# Nanobody substitutions against a PEP-CTERM protein

The target is a PEP-CTERM protein-sorting domain-containing protein from Pseudomonadota. Its site spans strands and loops that mix aromatic and small polar side chains.

Target sequence: MRTCKKTAQAVMGFTVALLAGNALAAIPAPLVGTYLTYTFITDPGLFGTASLVGDDLVFAPTAAFKATSANGAPGFKSQNVIVQVSINDAYLSTLALSSFSLSEGGSYSLSGTSATAGATGYLSALDIEGTTANSLSGSITASGLGVPGTHAWTGAAGIALPGTGWGGADGVVSSVKLTLSNQLFATTGPNSAAEIWKDAVNLHVATSPIPEAETYAMMLAGLGLVGFMARRRARLPA

Starting nanobody: QVQLQESGGGLVQPGGSLRLSCAASGTIEILPLMGWYRQAPGKERELVASIVIDGSANYAESVEGRFTISRDNVKNTLYLQMNSLKPEDTAMYYCRDYQNESWGQGTQVTVSS

The two are predicted to dock like this:
């Protein structure tokens, strides 16, 4: 009773500790970088362990993120992960989110005359700060595929946020929900084999400076003062 | 929920042709990998053909050269053109979507000798 109570109280209560046995074990703790914090909404699953390199979110995919096919039976693997990225509190008045770049890669192997392997997916961003649910997506473009034998492949997707319409009332984007969706497939005919696996996934989140409201206010005040002074000169009797 | 609906089956004489269709609904995403399977009475369900998002296709050896799988990514529809039909092609034909692990209800193809 004391151990169970103590653990429950230390982990935000007894009920949370019981539910945490399944849910918290699957969802990693937030990753806090210098400028950005990543908060997972879903289990990364096949994306594997997440970590930071600088402020970039990096995954080490599991060995199970692999599709295989031999002699006709197709292989398919799919994983989505949803993560919220936010500007850290210390920078909310100075930085905004501006773009998202996903890069990934791995290897594949094709043998026989009828073997295909490939990767598809997308990166999507959802504005969570406004009353309008704005979203953008970028499809993954895969490269280096289709060569017989064993080779590397790469994939990329990107989203650039528009200059307006995101970020709620002030138009400054400080938090976005991202979905990383990945699929691997392998298909074969008779006497053929194909496999494809994922080795790395990297997400780069770019930030941009927020123009200071004081700077614009000083500019408007200065232009007003110049206009006032010019109007006073123009009204002086000739 | 992705739902798959097959059509185009029927009775045909040996050497004839049929074209099967499979309409996918309940999603706006282009499905990365789809396939046609068939199951004859007393046999296991077997792969006939598969096709990936870019149109690359693979066929079972028993149908190569006679069947053609194709897809319309705008309509989210899968096709199977079956030519030079043989009595051994008689089966219930099923559409498969690998991403959502969905199957259609099937359409019967009967090739009478």
């Amino acid at each position: 009773m004391r151990t169970c109570k103590k653990t429950a109280q230390a982990v935000m209560g007894f009920t949370v500790a019981l539910l945490a046995g399944n849910a918290l074990a699957a969802i990693p703790a937030p990753l806090v970088g210098t400028y950005l914090t990543y908060t997972f909404i879903t289990d990364p699953g096949l994306f594997g362990t997440a970590s930071l390199v600088g402020d970039d979110l990096v995954f080490a995919p599991t060995a199970a993120f692999k599709a295989t096919s031999a002699n006709g039976a197709p292989g398919f693997k799919s994983q989505n992960v949803i993560v919220q990225v936010s500007i850290n509190d210390a920078y909310l008045s100075t930085l905004a989110l501006s773009s998202f770049s996903l890069s990934e890669g791995g290897s594949y192997s094709l043998s026989g005359t009828s073997a295909t392997a490939g990767a598809t997916g997308y990166l999507s961003a959802l504005d969570i700060e406004g009353t309008t649910a704005n979203s953008l997506s970028g499809s993954i473009t895969a490269s280096g595929l289709g060569v017989p034998g064993t080779h590397a492949w790469t994939g990329a997707a990107g989203i650039a946020l528009p200059g307006t319409g995101w970020g709620g009332a002030d138009g400054v984007v400080s938090s976005v929900k991202l979905t990383l969706s990945n699929q691997l497939f392998a298909t074969t005919g008779p006497n053929s084999a194909a496999e494809i696996w994922k080795d790395a996934v990297n997400l780069h989140v770019a930030t941009s400076p927020i123009p200071e409201a004081e700077t614009y206010a000083m500019m408007l005040a200065g232009l007003g003062l110049v206009g006032f002074m010019a109007r006073r000169r123009a009204r002086l009797p000739a | 929920q992705v739902q798959l609906q097959e059509s185009g089956g029927g009775l045909v004489q040996p050497g004839g042709s049929l074209r099967l269709s499979c309409a996918a609904s309940g999603t706006i995403e282009i499905l990365p990998l789809m396939g046609w399977y068939r199951q004859a009475p007393g046999k296991e369900r077997e792969l006939v053909a598969s096709i990936v998002i870019d149109g690359s296709a693979n066929y079972a050896e028993s149908v190569e050269g006679r069947f053609t799988i194709s897809r319309d990514n705008v309509k989210n529809t899968l096709y199977l053109q079956m030519n030079s039909l043989k009595p051994e092609d008689t089966a219930m034909y099923y559409c498969r979507d690998y991403q959502n692990e969905s199957w259609g209800q099937g359409t019967q193809v009967t090739v009478s000798s």

Structures and outcomes here are computed from modelled interfaces, not measured. Numbering is sequential along each chain. Each candidate is compared with the parent sequence, the best design so far.

## L33Y and Y98M

Do L33Y and Y98M affect predicted binding?

Prediction: They seem to, weakening it greatly. In the parent sequence, Leu33 in CDR1 touches target Phe76 and Thr187, while Tyr98 in CDR3 lies against target Pro74 and Phe76. The candidate has no reliable pose, so its contacts are unknown.

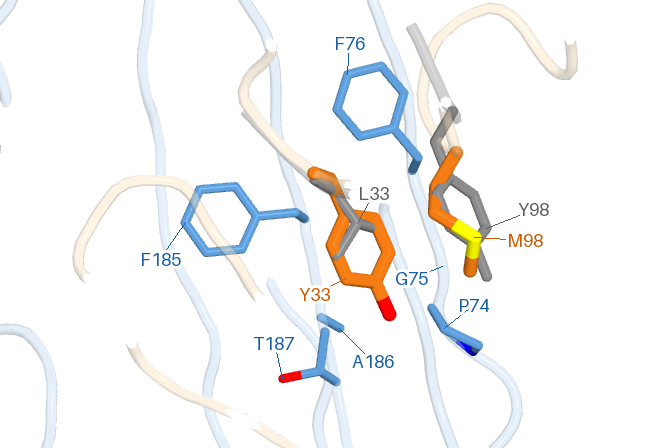
L33Y and Y98M overlaid on the parent pose near target Phe76, with old side chains gray, new ones orange and target residues blue. In every panel, a dashed line is a polar contact in that particular model; the text counts only contacts that most of the models share.

## I53N and Y98T

Which should bind more tightly, the I53N/Y98T candidate or the parent sequence?

Prediction: The parent sequence, by far. Binder Ile53 only grazes target Thr120, so losing the Tyr98 ring may matter more, though no dependable pose supports that inference.

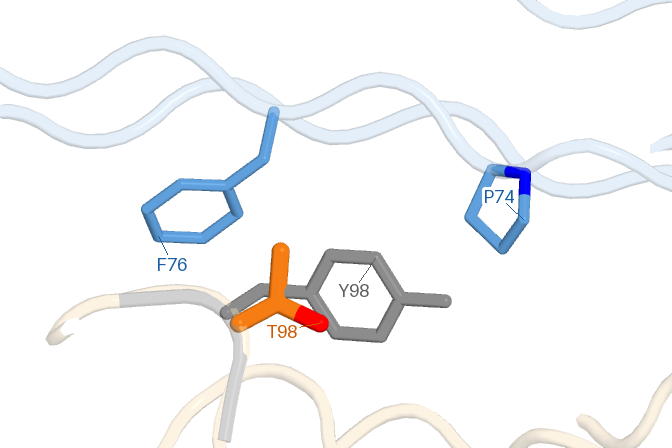
Y98T overlaid on the parent pose near target Pro74 and Phe76.

## P32Q and V52Y

Do P32Q and V52Y favor or disfavor modelled binding?

Prediction: They strongly disfavor it. Binder Pro32 rests against target Phe76 and Gln183, and binder Val52 against target Phe185. Larger side chains may crowd this patch, but the candidate's placement is uncertain.

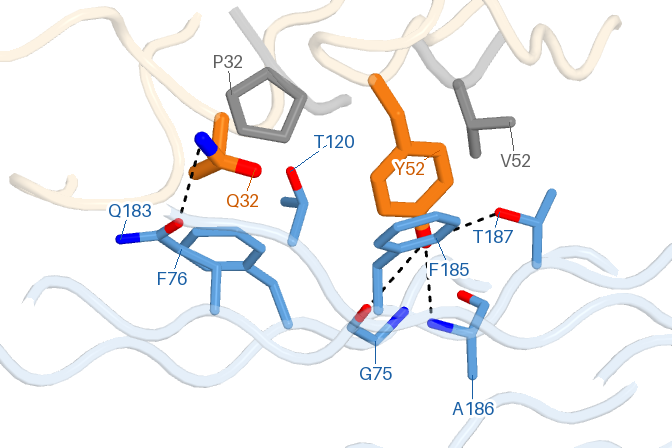
P32Q and V52Y near target Phe76, Gln183 and Phe185.

## S56V and N58H

Are S56V and N58H expected to raise or lower binding?

Prediction: Raise it, most likely. In CDR2, Val56 packs against target Thr116, which serine only brushed. Binder His58 keeps asparagine's hydrogen bonds to target Ser114, Thr187 and the Gly189 backbone, and adds one to Thr116. Its ring packs against target Ser114, Ala115, Thr187 and Thr188. Either substitution may improve the fit, and both carry forward.

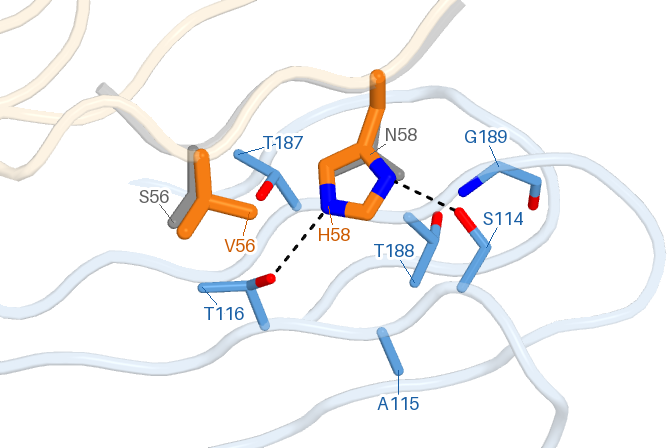
S56V and N58H near target Ser114, Thr116 and Thr187.

## I53V and Y98I

Do I53V and Y98I change computed binding?

Prediction: Apparently so; it weakens sharply. In the new parent sequence, Ile53 touches target Thr120 and Phe185. Both replacements are hydrophobic, yet no reliable pose emerges, suggesting that reach or shape matters too.

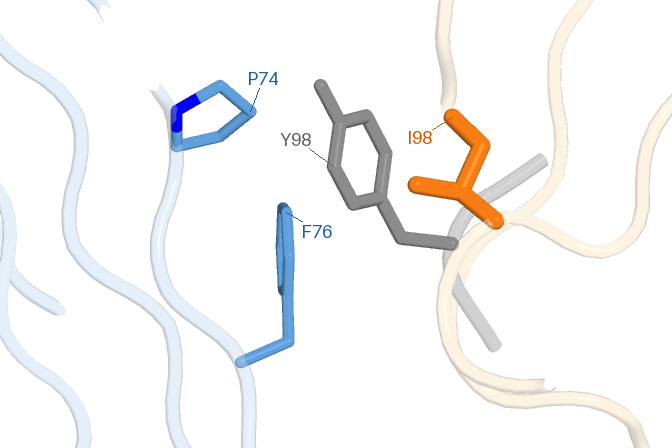
Y98I near target Pro74 and Phe76.

## L33Y and Y98G

Does the L33Y/Y98G candidate or the parent sequence have tighter predicted binding?

Prediction: The parent sequence, by a wide margin. Of two binder side chains touching target Phe76, one grows and the other disappears. Crowding and lost packing are both plausible, though the pose is unresolved.

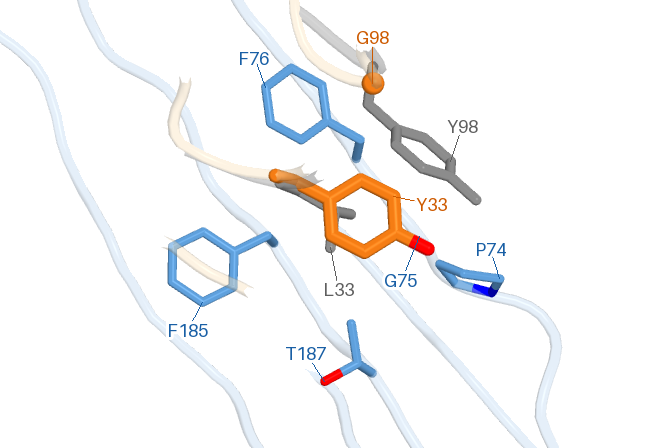
L33Y and Y98G overlaid on the parent pose near target Pro74 and Phe76.

## I28P, E29F, I30P and V52T

Do I28P, E29F, I30P and V52T help or hinder modelled binding?

Prediction: They help. Binder Phe29 trades glutamate's hydrogen bond to target Tyr122 for packing against Tyr122 and Ser137. Binder Thr52, similar in shape to valine, still touches target Phe185. Binder positions 28 and 30 make no consistent contact before or after, although prolines may stiffen CDR1. All four carry forward, their separate contributions unknown.

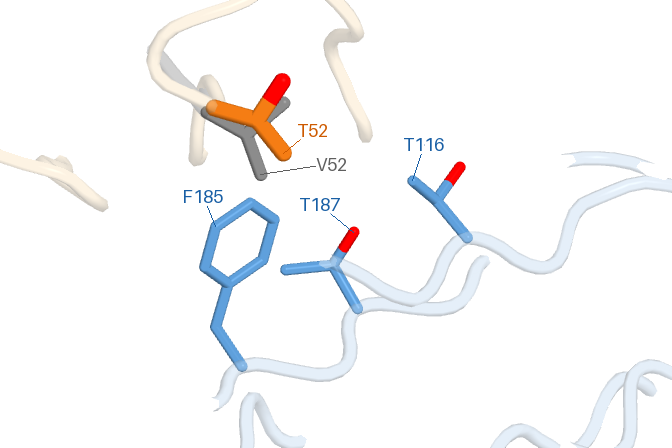
V52T near target Thr116, Phe185 and Thr187.

## P32Q, V56Y, H58T and Y98W

Should P32Q, V56Y, H58T and Y98W raise or lower binding?

Prediction: Lower it greatly, most likely. Binder Pro32 now nestles among target Phe76, Thr120, Gln183 and Phe185. Three binder side chains grow, while Thr58 may be too short for histidine's hydrogen bonds. Without a trustworthy pose, the cause stays open.

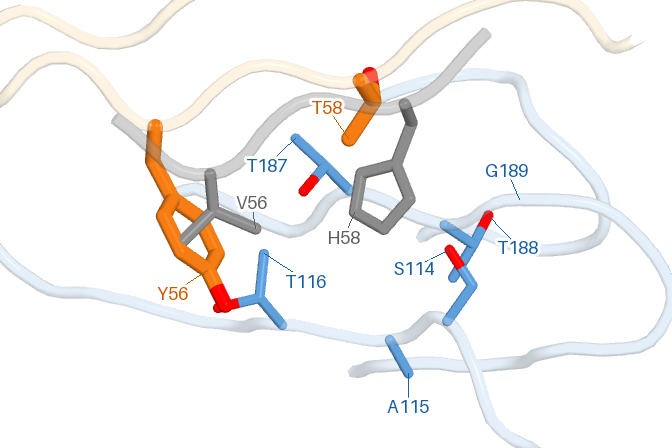
V56Y and H58T near target Ser114, Thr116 and Thr187.

## F29G and L33E

Do F29G and L33E alter predicted binding?

Prediction: They seem to weaken it severely. Glycine removes the ring lying against target Tyr122, and glutamate would put a charge beside target Phe76, where burial could be costly. The candidate cannot be placed reliably.

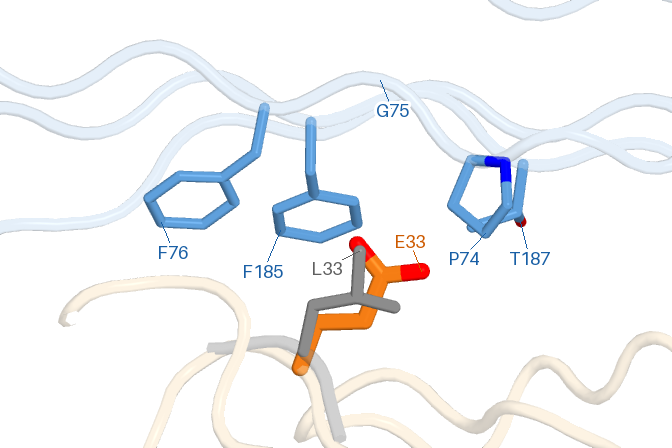
L33E overlaid on the parent pose near target Phe76 and Thr187.

## F29Y, P32Y, H58L and Y98M

Which should bind better, the F29Y/P32Y/H58L/Y98M candidate or the parent sequence?

Prediction: The parent sequence, by far. Leucine cannot reproduce histidine's hydrogen bonds to target Ser114 and Thr187, and two binder residues touching target Phe76 also change. No convincing pose separates these effects.

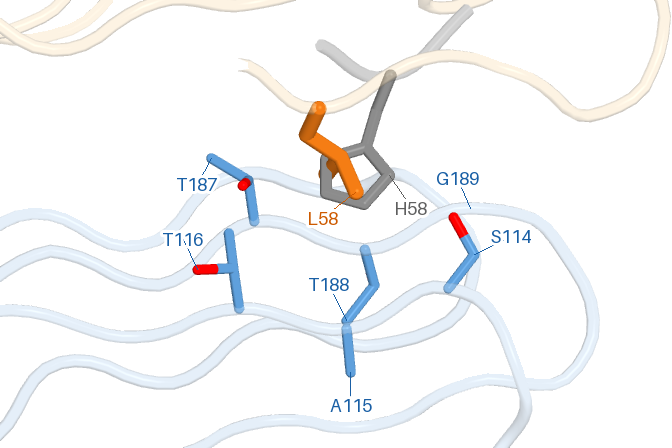
H58L near target Ser114, Thr187 and Thr188.

## F29L and L33V

Do F29L and L33V favor or disfavor computed binding?

Prediction: They disfavor it. Binder Leu29 keeps target Tyr122 but loses Ser137. Binder Val33 keeps target Thr187 but trades Phe76 for Pro74 and Phe185. Elsewhere, binder Pro32 loses target Gln183 and Phe185, and framework Leu47 shifts from target Pro74 to Gly72. These losses seem to outweigh binder His58's regained contacts with target Ala115 and Thr116.

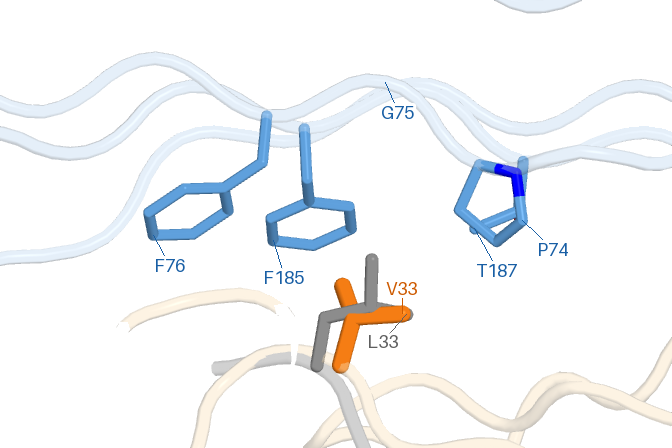
L33V near target Pro74, Phe76 and Phe185.

## L33G and I53V

Are L33G and I53V expected to strengthen or weaken binding?

Prediction: Weaken it greatly, most likely. Both remove hydrophobic bulk, which may leave gaps against target Phe76 and Phe185, although the candidate's pose is uncertain.

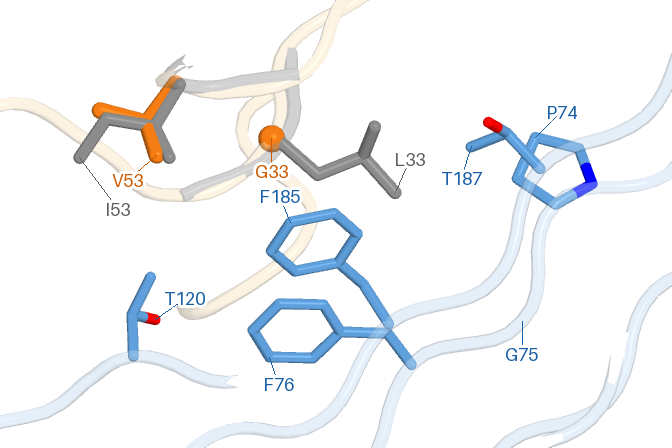
L33G and I53V overlaid on the parent pose near target Phe76 and Phe185.

## F29S, P32K, V56P and Y98V

Do F29S, P32K, V56P and Y98V affect modelled binding?

Prediction: They appear to; it falls steeply. The binder loses rings facing target Tyr122 and Phe76, gains a charge near target Phe185 and constrains its backbone beside target Thr116. Any could contribute, and no reliable pose shows which.

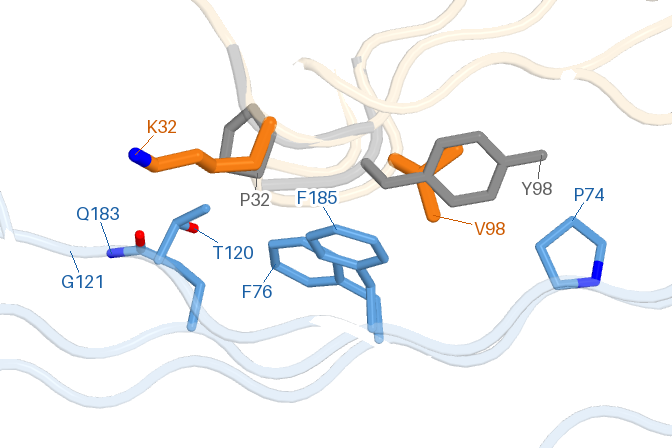
P32K and Y98V overlaid on the parent pose near target Phe76 and Phe185.

## M34L and H58Q

Which has tighter predicted binding, the M34L/H58Q candidate or the parent sequence?

Prediction: The candidate. Binder Gln58 keeps the hydrogen bond to target Ser114 and packing against Thr188. It regains a bond to the target's Gly189 backbone but loses contact with Thr187 and packing against Ser114. Binder position 34 makes no consistent contact either way, so contacts alone do not explain the gain. Both substitutions carry forward.

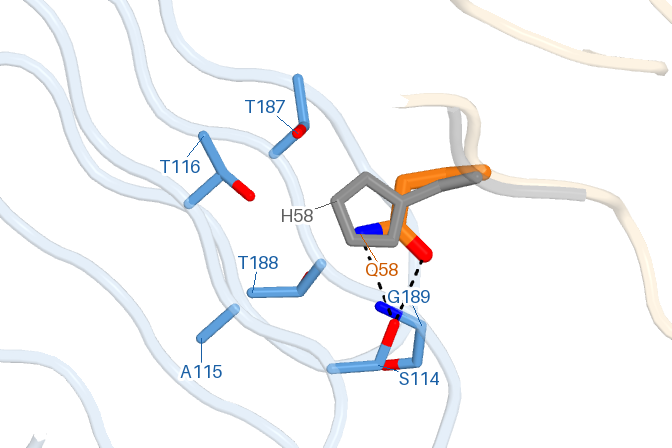
H58Q near target Ser114, Thr188 and Gly189.

## L33T and I53F

Do L33T and I53F help or hinder computed binding?

Prediction: They hinder it severely. Threonine offers target Phe76 less hydrophobic surface, and phenylalanine may crowd target Thr120 and Phe185. No dependable pose confirms either idea.

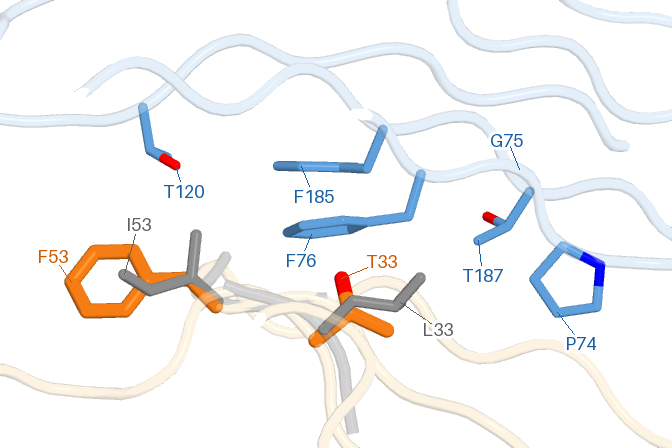
L33T and I53F overlaid on the parent pose near target Phe76, Thr120 and Phe185.

## L33V and I53S

Should L33V and I53S raise or lower binding?

Prediction: Lower it greatly, most likely. Binder Val33 again trades target Phe76 for Pro74 and Phe185, while binder Leu47 loses target Pro74. Binder Ser53 loses target Phe185 and only skims Thr120. Thinner packing around both target rings plausibly explains the drop.

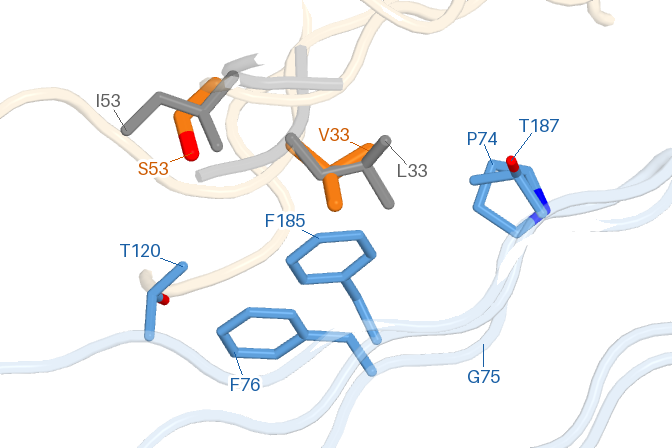
L33V and I53S near target Phe76, Thr120 and Phe185.

## The final design

The best design carries I28P, E29F, I30P, M34L, V52T, S56V and N58Q, and is predicted to bind far better than the start, with a confidently modelled interface.

Final sequence: QVQLQESGGGLVQPGGSLRLSCAASGTPFPLPLLGWYRQAPGKERELVASITIDGVAQYAESVEGRFTISRDNVKNTLYLQMNSLKPEDTAMYYCRDYQNESWGQGTQVTVSS

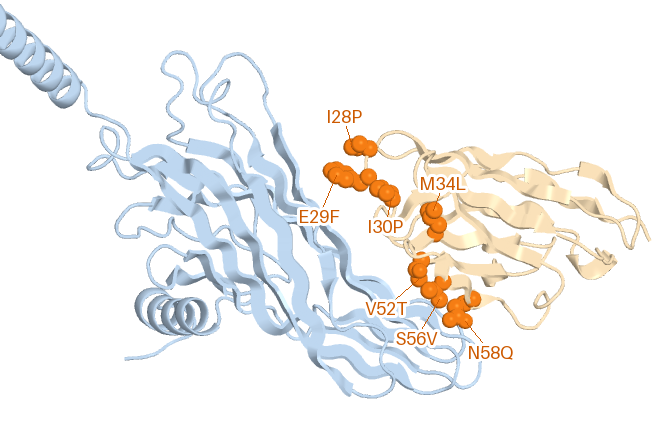
The final complex, with the target pale blue, the binder pale orange and substituted side chains as orange spheres.

## What this target wants

The predictions favor hydrophobic packing around target Pro74, Phe76 and Phe185, supplied by the binder's compact Pro32, aliphatic Leu33 and Ile53, and aromatic Tyr98, with Leu47 and Gln99 alongside. Around that core, they favor a ring at binder position 29 against target Tyr122, small branched side chains at binder positions 52 and 56, and a hydrogen-bonding residue at binder position 58 reaching target Ser114 and Gly189.

They disfavor enlarging binder Pro32, resizing Leu33 or Ile53 or making them polar, and replacing Tyr98. Because substitutions always come in groups here, these preferences are inferred from recurring patterns rather than isolated effects.